# Side-chain changes in a minibinder against an ECF sigma factor

The starting design is a 65-residue minibinder of three helices, modelled against a largely helical surface of an ECF-subfamily RNA polymerase sigma-70 factor from Balneolaceae. The structures, and every shift in binding described here, come from computation and have not been checked by experiment.

Target sequence: MPDRYISQVLEGDKNAFRHIIRECQDGAFNLALSVLKDEHAAKDAVQRSFLKAYENLKSFKKESLFKTWFHRIVVNEAYQMMRKRGPEDRFKPDGLTNLTSDVNRTSKKINHDHKMFYINETLDRMKPDESLSLKLFYLDEYSINEMVEVTGWSTSKVKVTLHRARKSMKELMEGMFNLNPEELYS

Starting design: LITLEEFLRRRAAMSPAARRRQDVFALLVALALLSKEPQSPNTSDATLIRQKRRAKEEAERFLDD

Predicted structure:
């Protein structure tokens, strides 16, 4: 529960912020990674985001959950870092395109851990907006309005991006990894 | 982009709760791809939330087997 630790930090107990970091870091990393597609960059974005949250904690008005307010900082930081690197470095499919070929020849049933791998590989090959929208809506379970708060997108853009993300996910899984969604469910 | 071996290593290091959360997410995505439910930008917010809730319940039942 980050809300009680927030009060402690504002009262001068700087060590309470470590509890906020512990509770929020994994979620923040997942969001930053969706945009940046690079673990080192995502970790840097998360560290910068915690510094900004600490510096601006007095400005948090509790009109939203701390998680929502903080995730806005994470998303903004990640996009700023992405813009500095140039737009095309993260969308080139590399050397993993044929990962399913050996599985398809030797096994009729993909184990659960391999299914999770293919989902993550597909997300890594999606446009940042699209992979972010899927994680916000399905993993973090945000409402459409909460996604508007976190991303700064219009309601229209949130819905269009979700629609495109589901389509892109299906096309990549079927076309690149030779998987249909039913195989993930079995 | 990471290798399968590195992915499996990270997954083994996750807490069981974190792994389950990731698995629910993966199954939700798969269910959304199988569904012929409306996937238009014009779908109402309430419909989208209801579809997500139903899919999450189905995914959780699948994992509890």

Binder helix 1 lies along the target helix that carries His112, Asp113, Met116 and Phe117. Helix 2 supplies the hydrophobic middle of the interface, meeting target Ile119, Tyr138, Met169 and the residues near the C terminus. The following loop passes target Val160 and His163, and helix 3 makes more polar contacts, including salt bridges to target Glu141 and Lys159. Each round alters the best design so far, the parent, and is judged against it.

## Round 1: Arg11→Leu

Arg11→Leu, in helix 1, leaves predicted binding about the same. The arginine forms a salt bridge with target Asp113, hydrogen-bonds to His112 and rests against Met116. With leucine the binder shifts, placing this side chain against target Ile21 and Gln25, while binder Leu4 leaves target His114 and Phe117. The similar result thus describes a different pose and does not show that leucine suits the original site. The parent stays.

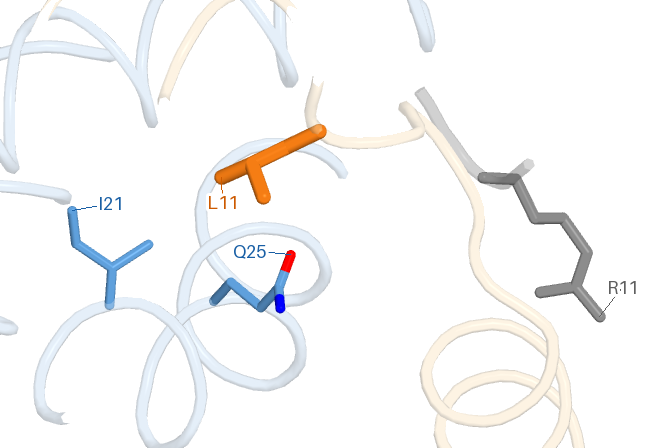
Arg11→Leu near target Ile21 and Gln25, with the old binder laid onto the new pose, the old side chain gray, the new one orange and target residues blue. Dashes in these pictures mark polar contacts in a single prediction; the discussion ignores those that don't recur across predictions.

## Round 2: Arg10→Ile

Predicted affinity holds level with Arg10→Ile, and the change is set aside. This helix 1 arginine pairs with target Glu39, whereas isoleucine can only touch it. In the variant, binder Arg9 takes up a salt bridge to the same glutamate, which may cover the loss.

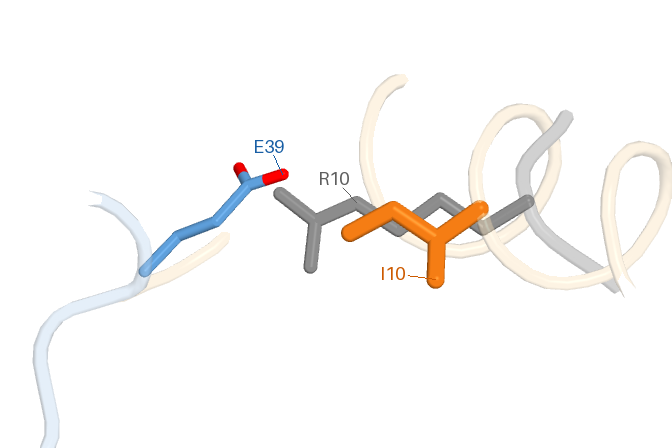
Arg10→Ile beside target Glu39.

## Round 3: Ala26→Leu + Leu34→Phe

With Ala26→Leu + Leu34→Phe, both in helix 2, the design is predicted to bind more tightly and becomes the parent. Leu26 keeps alanine's contacts with target Met116 and Ile119 and extends to Asn120. At position 34, leucine touches target Pro181 and Glu182, while phenylalanine settles among Lys170, Met173, Glu174, Asn180, Pro181 and Leu184. The broad ring plausibly fills the space between these target segments better, but the changes arrive together and neither can claim the gain alone.

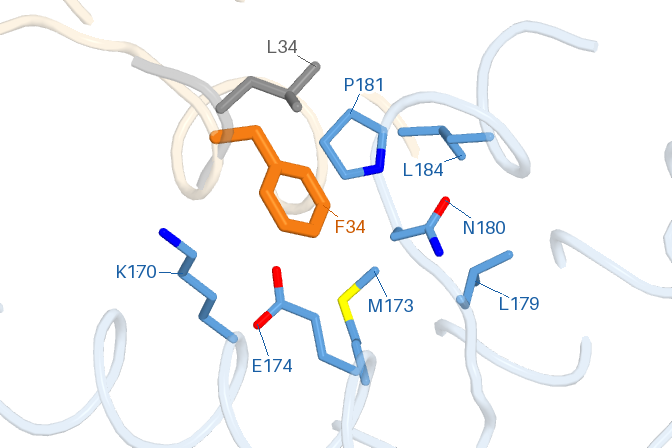
Leu34→Phe among target Lys170, Met173, Glu174, Pro181 and Leu184.

## Round 4: Arg11→Met

Arg11→Met makes predicted binding far weaker, so arginine stays. In the parent it pairs with target Asp113 and leans on Met116. Methionine offers a long, flexible chain without the charge, and the variant cannot be placed reliably enough to read its contacts. Since leucine here moved the starting design, a reasonable inference is that Arg11 helps specify where helix 1 docks.

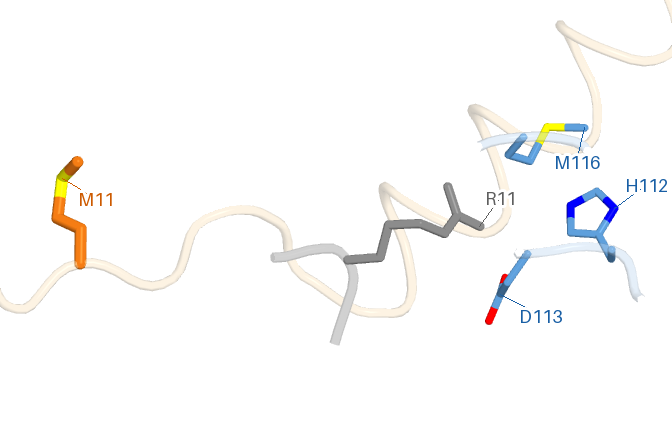
Arg11→Met, with the variant laid onto the parent's pose, near target His112, Asp113 and Met116.

## Round 5: Leu27→Gly + Pro41→Ser

Predicted affinity falls steeply with Leu27→Gly + Pro41→Ser, and the pair is dropped. Glycine gives up leucine's contact with target Met116, showing instead a backbone hydrogen bond to Tyr185. In the binder's loop, serine keeps proline's contact with target Val160 but loses His163. Glycine tends to destabilize helices and replacing proline loosens a loop, so added flexibility may compound the lost packing. The share of each change is unknown.

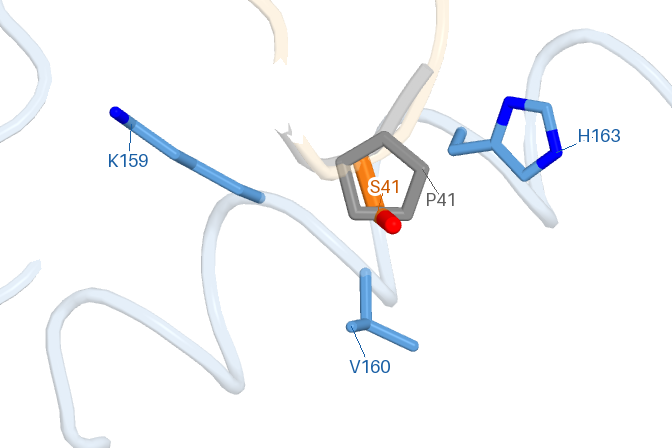
Pro41→Ser beside target Lys159, Val160 and His163.

## Round 6: Val29→Lys + Pro41→Asp

The variant carrying Val29→Lys + Pro41→Asp is predicted to bind far more weakly and is not kept. In the parent, Val29 of helix 2 sits against target Tyr138 and Met169, and Pro41 against Val160 and His163. No trustworthy arrangement emerges for the variant. Burying a lysine in nonpolar surroundings is probably costly, though losing the loop's proline could also contribute.

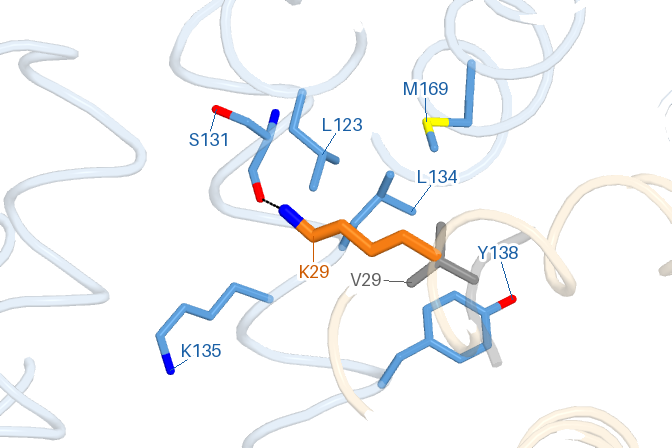
Val29→Lys with target Leu123, Leu134, Tyr138 and Met169.

## Round 7: Lys56→Glu

With Lys56→Glu in helix 3, predicted binding is weaker, and the parent stands. The salt bridge to target Glu141 gives way to two neighbouring negative charges, and the backbone hydrogen bond between binder Thr43 and target Lys159 also disappears. Trading attraction for repulsion is the likeliest explanation.

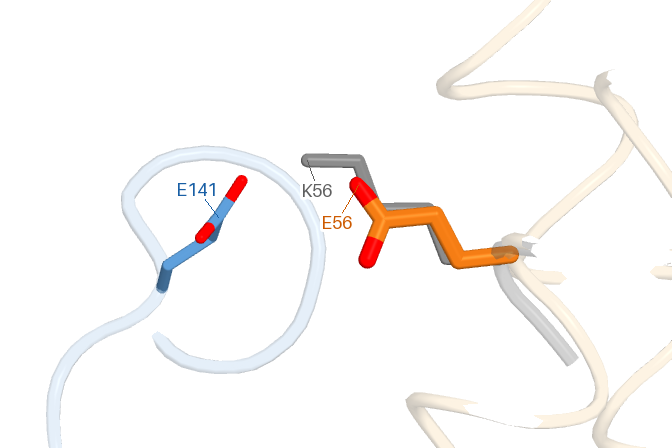
Lys56→Glu next to target Glu141.

## Round 8: Val29→Met + Leu48→Asn

Predicted affinity falls with Val29→Met + Leu48→Asn, so neither is carried forward. Methionine retains target Tyr138 and Met169 and adds Leu134. In helix 3, Leu48 only grazes target Phe137, Ile144 and Arg166, and asparagine loses the touch on Ile144. Binder Thr43 again loses its hydrogen bond to target Lys159. Methionine's flexibility or asparagine's poor helix-forming tendency might matter, but the contacts do not settle the cause.

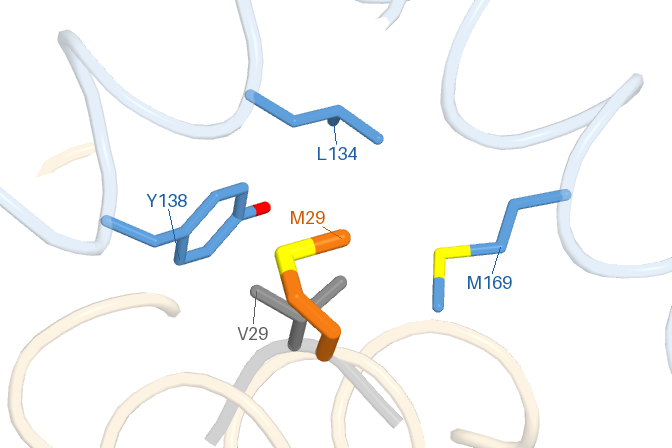
Val29→Met among target Leu134, Tyr138 and Met169.

## Round 9: Lys52→Arg

Predicted affinity rises with Lys52→Arg, and this variant becomes the parent. The helix 3 lysine already hydrogen-bonds to the backbone of target Phe137 and Tyr142 and lies against Phe137 and Tyr138. Arginine preserves all this and also reaches Glu141, while binder Ile49 comes against target Phe137. The flat guanidinium group, with its several hydrogen-bond donors, may span the backbone carbonyls more comfortably than lysine's amine.

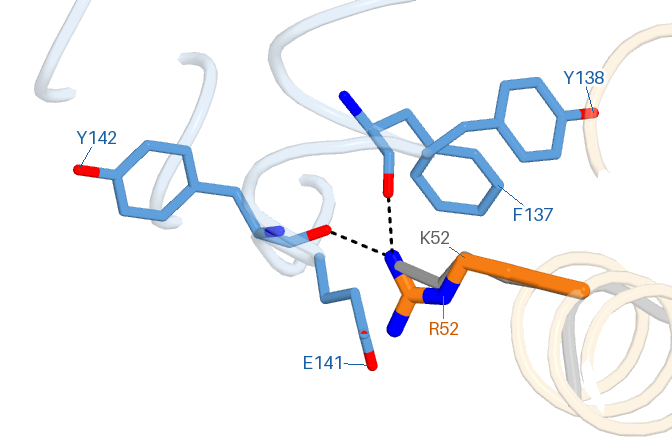
Lys52→Arg with target Phe137, Tyr138, Glu141 and Tyr142.

## Round 10: Leu33→Ala

Leu33→Ala gives stronger predicted binding and is carried forward. From helix 2, alanine touches the same target residues as leucine: Arg166, Met169 and Lys170. Some packing is lost elsewhere, including that of binder Ala30 against target Leu184, so the contacts do not explain the gain. Perhaps leucine is crowded here, and a small, helix-favoring residue fits with less strain.

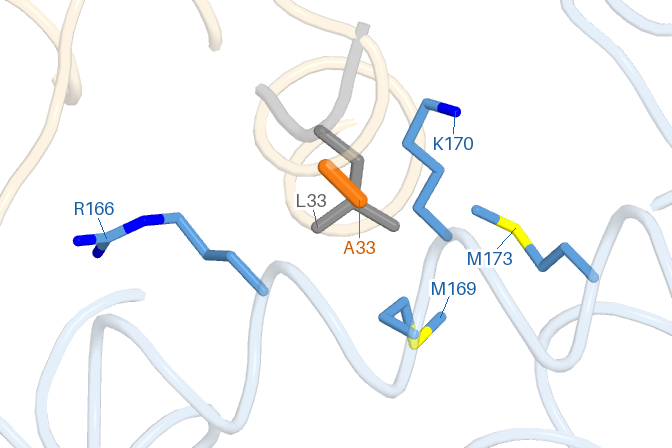
Leu33→Ala facing target Arg166, Met169, Lys170 and Met173.

## Round 11: Arg10→Lys

Arg10→Lys makes no appreciable difference to predicted binding, and the parent is retained. Lysine forms the same salt bridge with target Glu39. Taken with the earlier isoleucine result, this suggests an undemanding position.

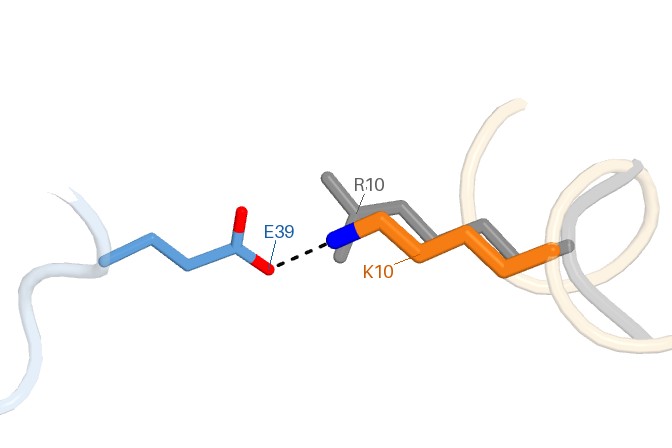
Arg10→Lys beside target Glu39.

## Round 12: Leu1→Met

With Leu1→Met at the binder's N terminus, predicted affinity is essentially unchanged, so leucine stays. The backbone hydrogen bond with target Asp124 survives, while the contact with Lys92 goes. A backbone interaction at a chain end probably depends little on the side chain.

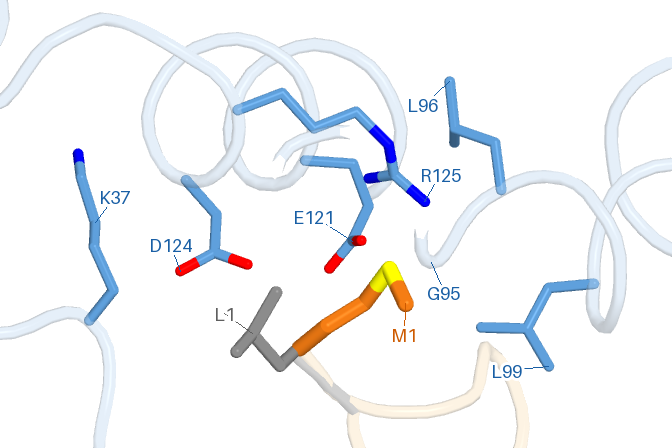
Leu1→Met near target Lys37, Glu121, Asp124 and Arg125.

## Round 13: Leu4→Phe + Leu26→Pro

The design with Leu4→Phe + Leu26→Pro is predicted to bind about as tightly as the parent and does not replace it. In helix 1, Phe4 meets target His114 and Phe117 just as leucine does. Pro26 keeps target Ile119 but loses Met116 and Asn120. Proline usually strains a helix, and the contacts do not explain its tolerance here. Leucine may be dispensable at 26, although Phe4 could be masking a cost.

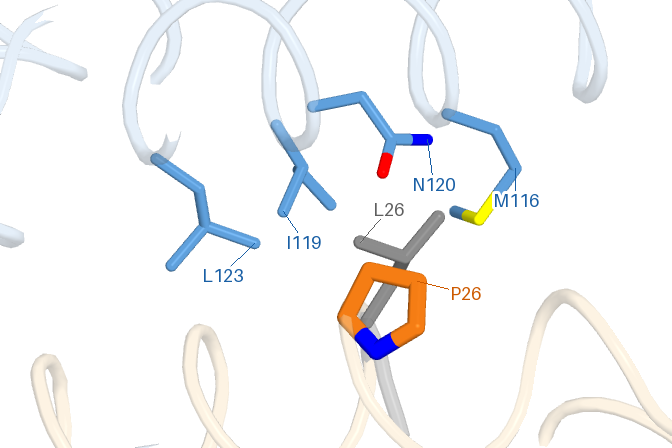
Leu26→Pro with target Met116, Ile119, Asn120 and Leu123.

## Round 14: Val29→Ile

Predicted binding stays level with Val29→Ile, which is not adopted. Isoleucine keeps target Tyr138 and Met169 and adds Ile119 and Leu123. The site appears to accept a slightly larger branched hydrophobe without rewarding the extra contact.

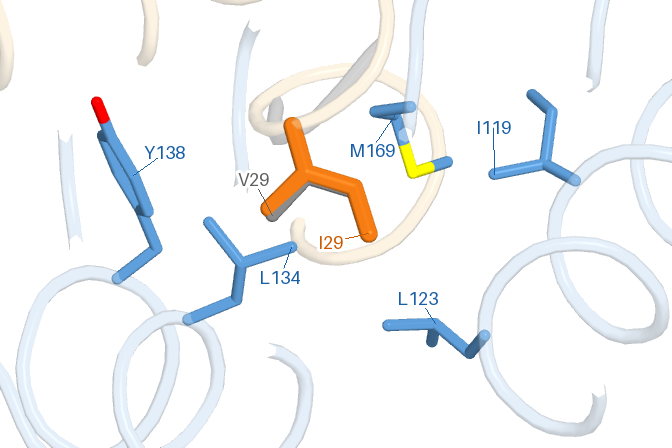
Val29→Ile among target Ile119, Leu123, Leu134, Tyr138 and Met169.

## Round 15: Asp23→Leu

Asp23→Leu, early in helix 2, leaves predicted affinity about where it was, and the parent stays. Leucine cannot make aspartate's hydrogen bond to target His112, but still touches Met116. Binder Arg21 meanwhile gains a salt bridge with target Asp140 and a contact with Leu139. Either the hydrogen bond contributes little or these gains offset it.

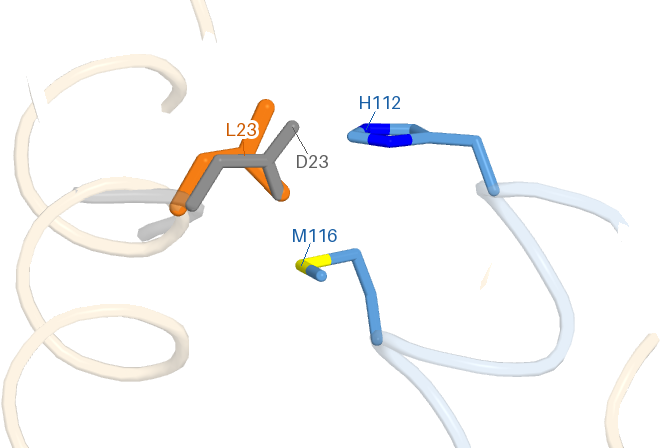
Asp23→Leu beside target His112 and Met116.

## Round 16: Leu48→Tyr

Leu48→Tyr produces no clear shift in predicted binding and is left out. In this parent the leucine touches target Ile144, and tyrosine also reaches Phe137, Lys159 and Leu162. There seems to be room for a ring, but the contacts do not reveal why filling it brings no benefit.

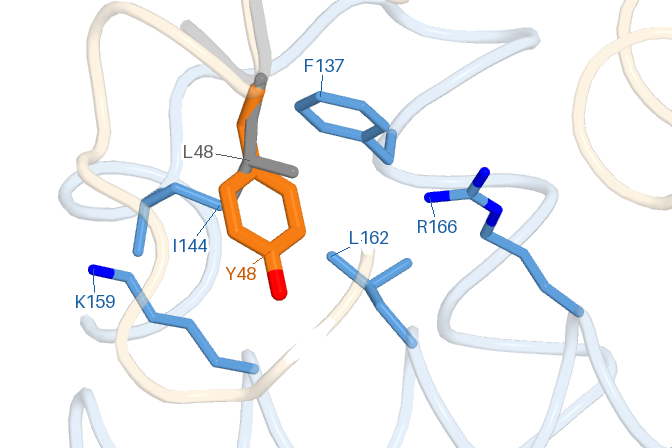
Leu48→Tyr among target Phe137, Ile144, Lys159, Leu162 and Arg166.

## The resulting design

The best design is the parent established in round 10, carrying Ala26→Leu + Leu33→Ala + Leu34→Phe + Lys52→Arg. It is predicted to bind far more tightly than the start, and its interface is modelled with confidence.

Final design: LITLEEFLRRRAAMSPAARRRQDVFLLLVALAAFSKEPQSPNTSDATLIRQRRRAKEEAERFLDD

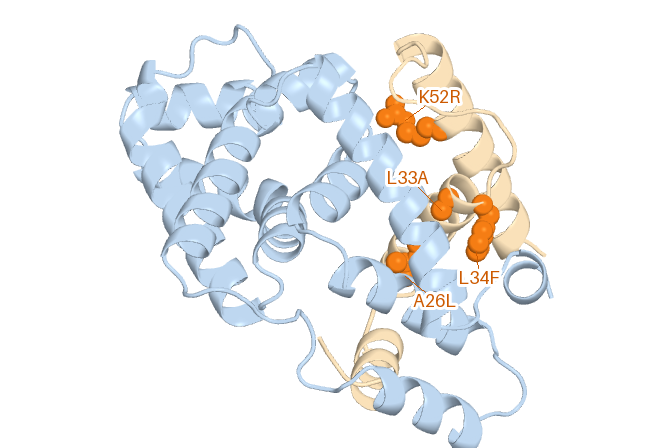
The whole final complex, with the target pale blue, the binder pale orange and the side chains that differ from the start as orange spheres.

## What this target wants from a binder

The predictions favor a hydrophobic helix 2 with side chains sized to their sites. Binder Phe25, Leu28 and Val29 gather around target Tyr138, and isoleucine serves about as well as valine at 29. Alanine is preferred to leucine at 33. Leu26 and Phe34 are favored as a pair, with the ring lying between target Met173 and Pro181.

Around this core, the predictions favor well-placed positive charges on the binder: Arg52 against the backbone of target Phe137 and Tyr142, Lys56 opposite Glu141, and Arg11 beside Asp113, where it appears to hold the pose. Binder positions 1, 10 and 23 tolerate the replacements tried, and 48 accepts tyrosine.

They argue against an acid at binder position 56 and against swapping Arg11 for a hydrophobe. Gly27 with Ser41, Lys29 with Asp41, and Met29 with Asn48 all weaken predicted binding as pairs, so the cautious choice keeps Leu27, Pro41, a branched nonpolar residue at 29 and a hydrophobic one at 48. Touching more of the target does not by itself raise predicted affinity.